# Stepwise changes to a minibinder for a DNA methyltransferase repair protein

The target is methylated-DNA--[protein]-cysteine S-methyltransferase from the Parcubacteria group.

Target sequence: MTKFEQKVLNLVKEIPRGKVSTYQILALKLGDKKLARAVGNALGKNKELIKIPCHRIIKSNSEIGHYQQGLAKKVKLLQNEGIRIERGKLANLAEYLFTFK

Starting binder sequence: MSEEEKKKRIKKDEKELKKFMKKFKKKEKKLEKIEKDLSDEALDKYEKELDEIDNDFDELLPEGLVIMHKYLFKYRERLRKLKARR

Computed backbone of the complex, before any changes:
Amino acid sequence: MTKFEQKVLNLVKEIPRGKVSTYQILALKLGDKKLARAVGNALGKNKELIKIPCHRIIKSNSEIGHYQQGLAKKVKLLQNEGIRIERGKLANLAEYLFTFK
Amino acid sequence: MSEEEKKKRIKKDEKELKKFMKKFKKKEKKLEKIEKDLSDEALDKYEKELDEIDNDFDELLPEGLVIMHKYLFKYRERLRKLKARR
């Protein structure tokens, strides 16, 4: 696992239950929004899905996005955290968005 | 991120926000027309147009993203209310 990939997963650890971030926000935090695809690839290499909550990373247009254990599992995890999902999107992304310090 | 880089990102985000606010102004005018003639076709078309606005939100900084999603939610709630009164 590269240093970049480890940095991605370390940022994901900061996102609390009931909150989300986006691939673009993680990419920006790591230096360049063009890194969003690389962020997604790093999330795909997460081997500790319970400890590192990659399900909390979604698309900027509120679409749920990919997950190693499938879309249905990602939706279930988010809903169990109190996140309202309608028609494949978060109902109000602004309500749940986590701000990194 | 240096203060110069931060200012550059904020300025770019303001440009994108202005572009999206123009799109919302156009949606507002369309909504005023729909409120005068509540057809199923007009309401469904408007909902589809609202769902397309967020396709380009990848260009926004976190602050702009929050602002735009608040506006989008507001318009979706207005549409929901109109559909319920139909």

All structures and outcomes here come from comparing computed models, and none is measured.

## Helix 2 and its neighboring helices

Step 1 makes R9I in binder helix 1 and D58L in helix 2. Arg9 hydrogen-bonds to the backbone of target Gly31, while Asp58 touches target Gln24 and hydrogen-bonds to Ser60. Calculations indicate that the pair is neutral toward complex formation, and the starting sequence remains the working design. Ile9 finds no steady partner, and Leu58 lies against target Ser60 and Asn61. A new hydrogen bond from binder Asn55 to Asn61 may help offset the lost ones.

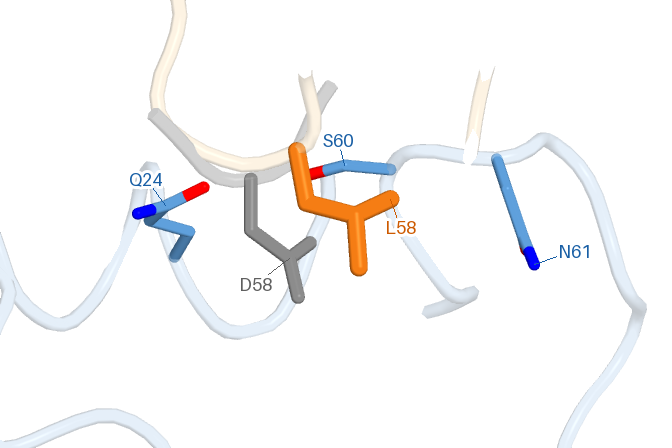
D58L near target Gln24, Ser60 and Asn61, with the old side chain gray, the new one orange and target residues blue. Each close-up shows one of several predicted models, with close polar atoms joined by dashes; the discussion ignores those that don't recur across predictions.

Step 2 makes H69E and F73K in helix 3. His69 hydrogen-bonds to the backbone of target Ser60 and contacts Asn61, Leu93 and Ala94, while Phe73 rests on target Asn92. Predicted binding drops, and the pair is discarded. The variant cannot be placed reliably, but flexible, charged side chains are plausibly poor substitutes for two rings lying against uncharged residues.

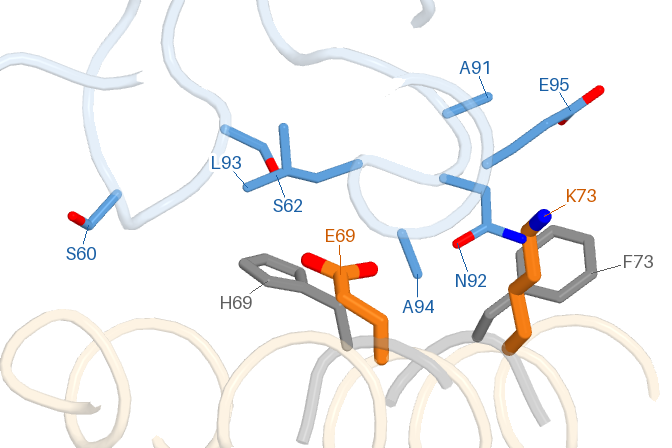
H69E and F73K overlaid on the earlier pose, near target Ser60, Asn92, Leu93 and Ala94.

Step 3 combines E47T and D54T in helix 2 with R76L in helix 3. Glu47 grazes target Arg87, Asp54 contacts target Asn61 and forms a salt bridge with Lys89, and Arg76 sits near the like charges of Arg87 and Lys89. The variant is modelled as a compromised binder and is set aside. Its position is uncertain, so the cause is unclear. Any relief of repulsion at position 76 appears insufficient to carry the combination.

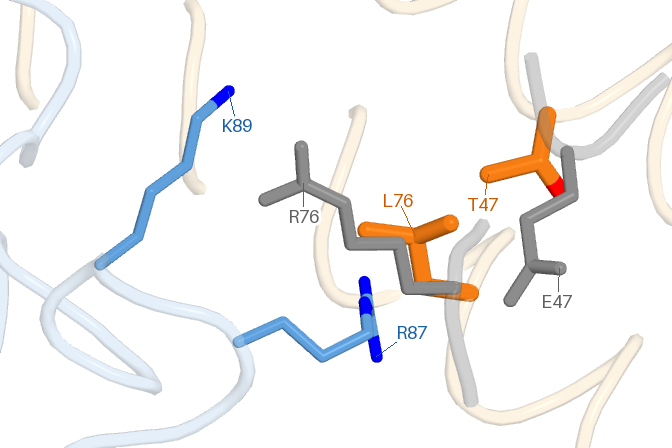
R76L and E47T overlaid on the earlier pose, beside target Arg87 and Lys89.

Step 4 makes E59I at the end of helix 2, where Glu59 forms a salt bridge with target Lys33. With this change in place, the binder is predicted to outbind the working design and replaces it. Ile59 only brushes target Gln24, but binder Asp58 leaves Gln24 and Ser60 to take over the bridge to Lys33. Binder Asn55 also hydrogen-bonds to target Asn61, and Leu60 meets target Leu28. The benefit probably comes from this rearrangement, with one acid apparently enough for the lysine.

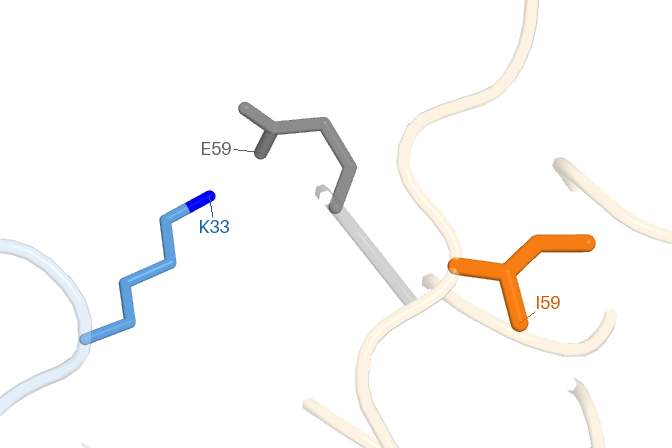
E59I beside target Lys33.

Step 5 makes E47R, D54A and F73Y. In the working design, Glu47 forms a salt bridge with target Arg87, Asp54 pairs with target Lys89 and touches Asn61, and Phe73 covers target Ala91 and Asn92. Calculations indicate that the trio favors complex formation, and all three are carried forward. Arg47 lies against Arg87 despite their shared charge, Ala54 still meets Asn61, and Tyr73 keeps the ring's contacts. Binder Asp51 now touches Lys89. These contacts do not explain the gain, though the two lost salt bridges seem dispensable in this combination.

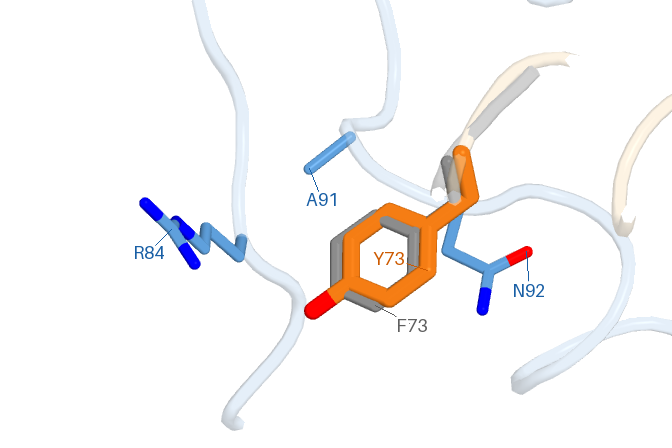
F73Y beside target Arg84, Ala91 and Asn92.

## Helix 3 and the loop leading into it

Step 6 makes P62F and L65H at the start of helix 3. Both original residues contact target Ile25, and Leu65 also reaches target Ser60. Predicted binding drops sharply, and neither change is kept. No dependable arrangement emerges. Proline suits the first turn of a helix and leucine suits a nonpolar partner, so a bulky ring and a polar one may disturb both shape and fit.

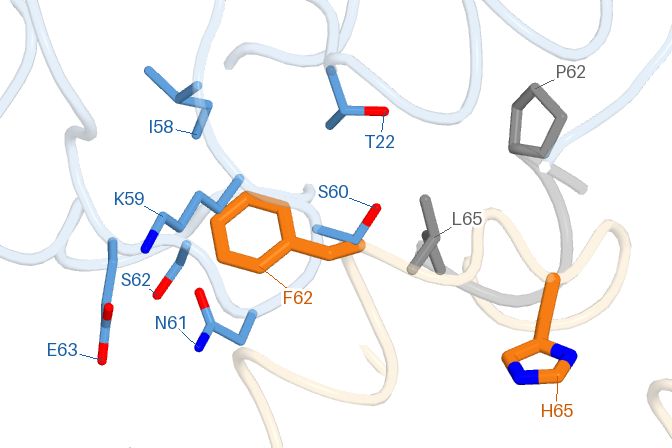
P62F and L65H overlaid on the earlier pose, near target Thr22, Ser60 and Asn61.

Step 7 makes R80K near the far end of helix 3. Arg80 forms a salt bridge with target Glu86 but also lies near the positive charge of target Arg84. The variant is modelled as equivalent to the working design, which stays unchanged. Lys80 keeps the bridge without the close approach to Arg84, and binder Arg9 gains contact with target Leu28. Either basic side chain seems able to serve Glu86.

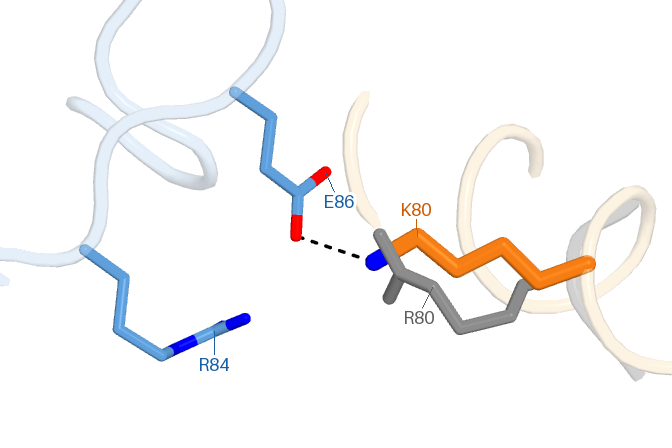
R80K beside target Arg84 and Glu86.

Step 8 pairs D58A with L60I in the loop after helix 2. Asp58 forms the salt bridge with target Lys33, and Leu60 leans on the same lysine. With these changes in place, the binder is expected to fall far short of the working design, so they are dropped. The complex is too uncertain to inspect. Alanine cannot supply the bridge, and isoleucine branches close to the backbone, which may distort the loop.

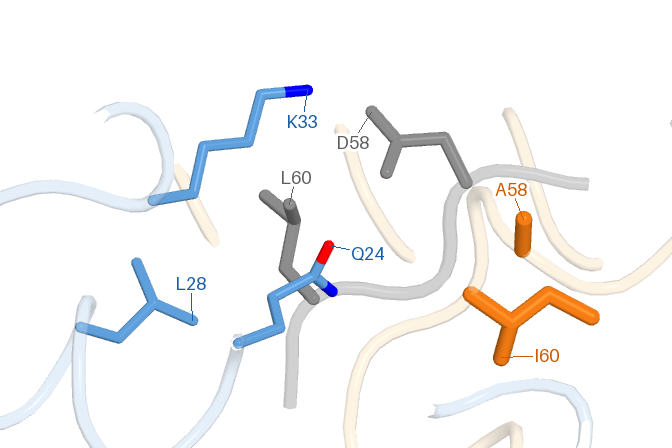
D58A and L60I overlaid on the earlier pose, near target Gln24, Leu28 and Lys33.

Step 9 introduces aromatic rings through R47Y, L60F and L65F. Arg47 lies against target Arg87, Leu60 against target Lys33, and Leu65 against target Ile25 and Ser60. Calculations indicate that the set strongly disfavors complex formation, and it is rejected. No trustworthy binding mode results. Phenylalanine may be too bulky for the leucine sites, although the three changes cannot be separated.

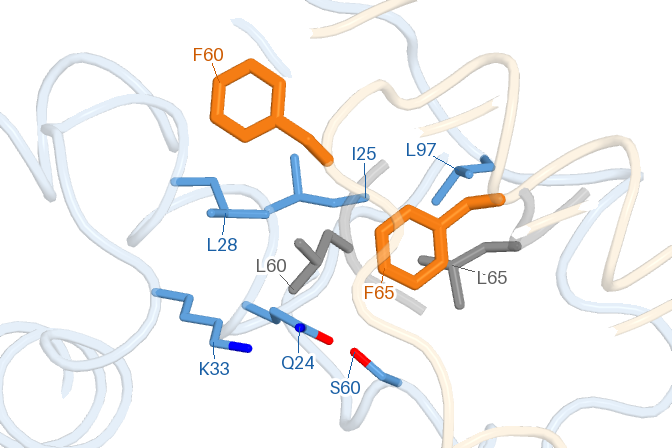
L65F and L60F near target Ile25, Leu28, Lys33 and Ser60.

Step 10 makes L65V and Y73M. Leu65 contacts target Ile25 and Ser60, while Tyr73 spans target Ala91 and Asn92. Predicted binding drops, and the working design stands. Val65 loses Ile25 and only skims target Gln24, Ser60 and Leu93, and Met73 retains just Asn92. Backbone hydrogen bonds around the binder's loop shift, and Asp58 loses its bridge to target Lys33. A shorter branch and a missing ring probably cover the surface less well.

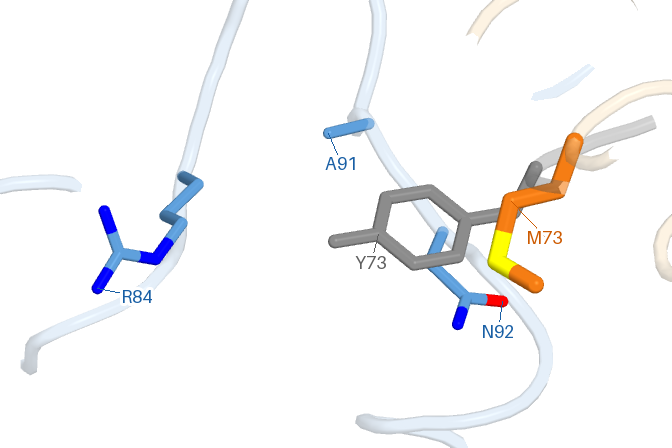
Y73M beside target Arg84, Ala91 and Asn92.

Step 11 makes P62I and H69N. Pro62 sits against target Ile25, and His69 hydrogen-bonds to the backbone of target Ser60 amid Asn61, Ser62 and Leu93. The variant is modelled as a severely compromised binder and is not retained. Its placement is unresolved. Asparagine can donate a hydrogen bond but lacks histidine's broad ring, and isoleucine lacks proline's backbone constraint, so either could be responsible.

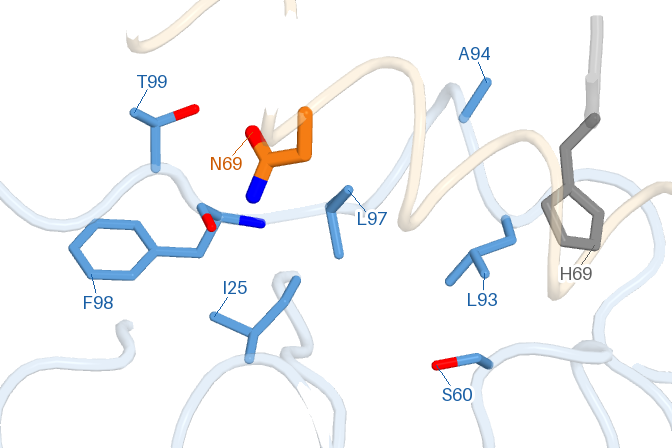
H69N overlaid on the earlier pose, near target Ser60, Leu93 and Ala94.

## The periphery and the end of helix 2

Step 12 combines L38P, in the loop between helices 1 and 2, with R80K. Leu38 has no steady target contact, and Arg80 pairs with target Glu86 near Arg84. With both in place, the binder is predicted to outbind the working design and succeeds it. Pro38 also stays clear of the target, while Lys80 keeps the bridge and binder Arg9 meets target Leu28, as in step 7. Because R80K alone is neutral, the proline or the pairing appears responsible, perhaps through a stiffer loop.

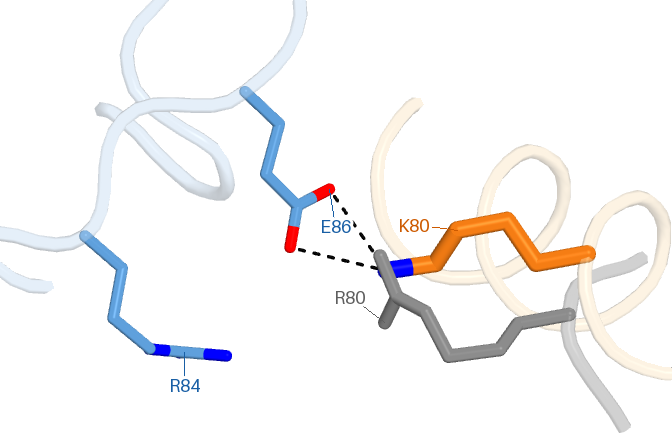
R80K with target Arg84 and Glu86.

Step 13 makes D58T alone. Asp58 now shares a backbone hydrogen bond with target Gln24 and contacts Ser60 and Asn61. Calculations indicate that the change strongly disfavors complex formation, so aspartate stays. The variant has no well-defined position on the target. Threonine removes the charge and is a poor helix former, which may unsettle this junction. The tolerance of D58L in step 1 suggests that the need for aspartate depends on its surroundings, possibly on whether Glu59 is present.

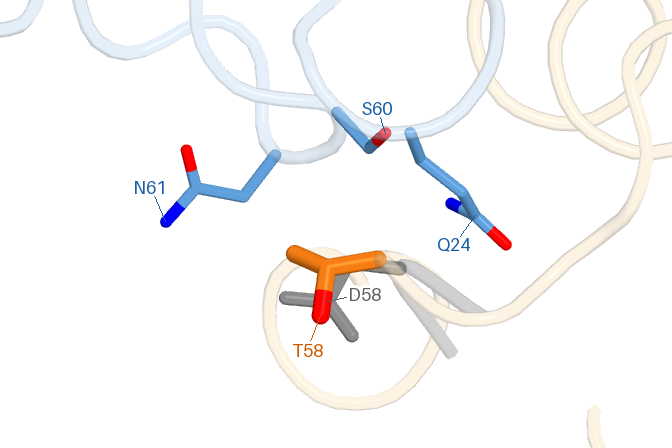
D58T overlaid on the earlier pose, near target Gln24, Ser60 and Asn61.

Step 14 makes E14K in helix 1 and M68A in helix 3. Glu14 has no lasting target contact, and Met68 grazes target Ser60. Predicted binding rises, and both changes join the working design. Neither new residue steadily touches the target. Elsewhere, binder Phe57, Leu61 and His69 gain contacts with target Ser60, Leu28 and Ala94, respectively, while binder Leu65 leaves Ser60. Trimming the methionine may let the helices settle differently, but an effect of Lys14 cannot be excluded.

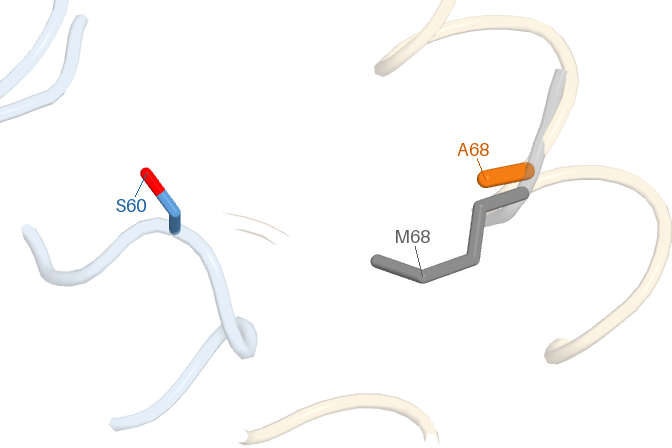
M68A beside target Ser60.

Step 15 makes L61A, in the loop before helix 3, and K80A. Leu61 rests against target Leu28, and Lys80 forms the salt bridge with target Glu86. The variant is modelled as a compromised binder, and both residues are restored. Neither alanine holds a target contact. Losing a hydrophobic contact on one side of the interface and a charge pair on the other likely explains the decline, in unknown proportions.

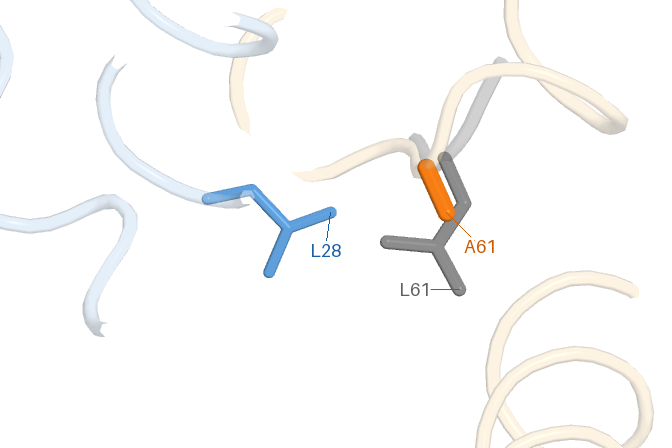
L61A beside target Leu28.

Step 16 makes D58A and Y73S. Asp58 now lies against target Gln24, shares a backbone hydrogen bond with it and hydrogen-bonds to Ser60, while Tyr73 covers target Ala91 and Asn92. With these changes in place, the binder is expected to underperform the working design by a wide margin, and they are abandoned. The model gives no reliable complex. Alanine has no side-chain hydrogen bond to offer, and serine is probably too small to replace the ring.

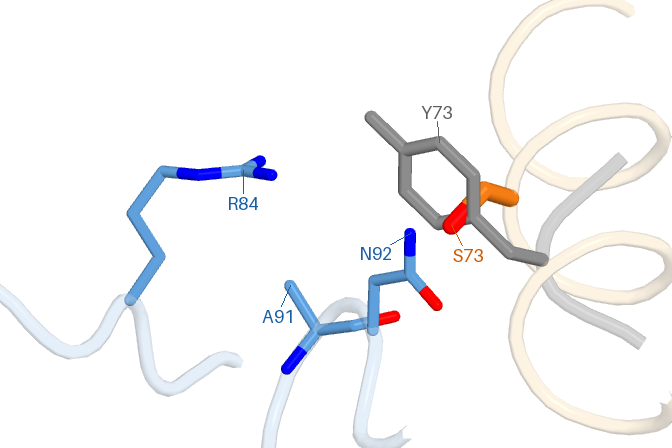
Y73S overlaid on the earlier pose, near target Arg84, Ala91 and Asn92.

Step 17 makes R47N, N55L and D58S along helix 2. Arg47 touches target Arg87, Asn55 hydrogen-bonds to target Asn61, and Asp58 engages target Gln24 and Ser60. Calculations indicate that the set strongly disfavors complex formation, and it is not adopted. Asn47 loses contact, Leu55 only brushes Asn61, and Ser58 touches Gln24 without either of aspartate's hydrogen bonds. Binder Lys83 also comes near the like charge of Arg87. The loss of the polar network is a likely cause.

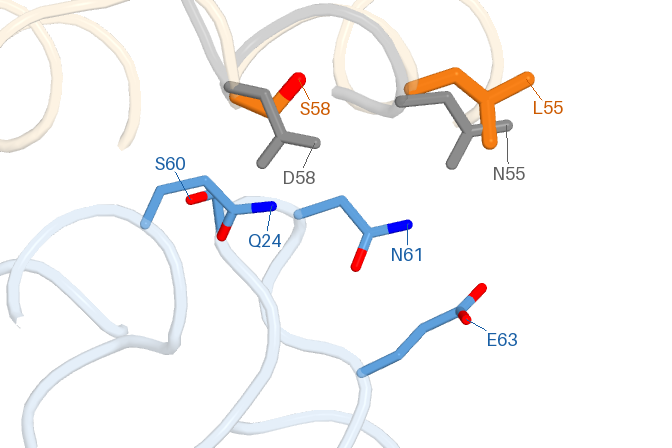
D58S and N55L near target Gln24, Ser60, Asn61 and Glu63.

Step 18 makes R9M, D58L and K70R. Arg9 and Lys70 lightly touch target Leu28 and Ala94, respectively, while Asp58 holds its hydrogen bonds to target Gln24 and Ser60. Predicted binding drops steeply, and the working design is unchanged. The variant's placement is doubtful. Since the other two positions make only glancing contacts, D58L is the main suspect: leucine may be acceptable in the starting interface but not in the remodelled one.

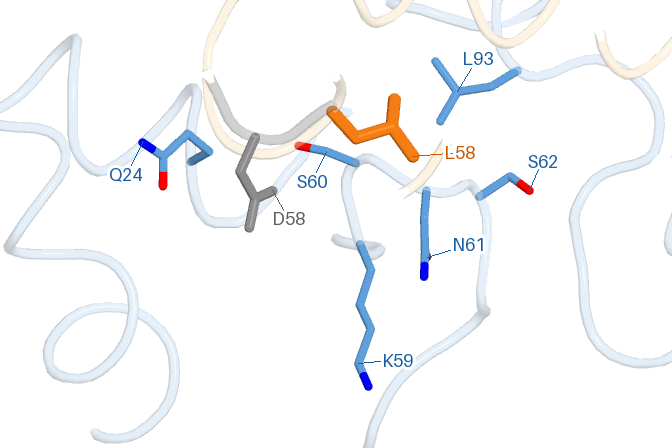
D58L overlaid on the earlier pose, near target Gln24, Ser60 and Asn61.

## The complete interface

The best design is the one from step 14, carrying E14K, L38P, E47R, D54A, E59I, M68A, F73Y and R80K. It is predicted to bind far better than the starting design, with a confidently modelled interface.

Final binder sequence: MSEEEKKKRIKKDKKELKKFMKKFKKKEKKLEKIEKDPSDEALDKYRKELDEIANDFDILLPEGLVIAHKYLYKYRERLKKLKARR

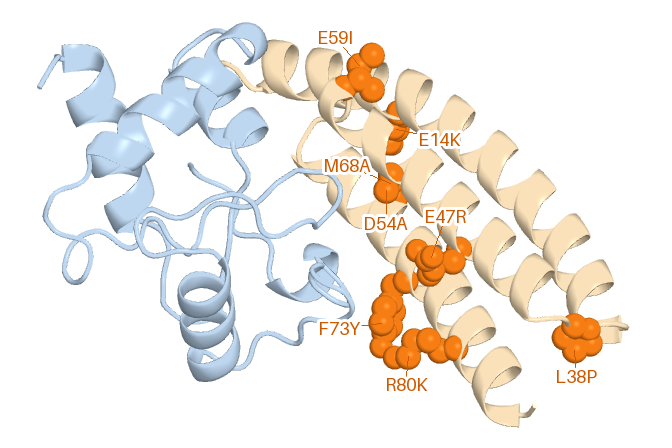
The final complex, with the target pale blue, the binder pale orange and side chains that differ from the start as orange spheres.

The predictions favor a polar center around target Gln24, Ser60 and Asn61, served by binder Asn55, Asp58 and His69. Aspartate at 58 has the clearest support: once Ile59 is present, every variant replacing it fares far worse, including one with no other change. Most other preferences are inferred from combined changes.

Around this center, the models favor binder Leu61 and Pro62 against target Leu28 and Ile25, leucine at 65, and an aromatic ring at 73 over target Ala91 and Asn92. At position 80, lysine or arginine can pair with target Glu86. Isoleucine is preferred to glutamate at 59, and the best design also has alanines at 54 and 68 and a loop proline at 38.

The predictions argue against adding rings at binder positions 60, 62 and 65, removing those at 69 and 73, or stripping the central hydrogen bonds. They also caution against keeping every salt bridge on principle, since the acids at 47, 54 and 59 are all replaced in steps that improve predicted binding.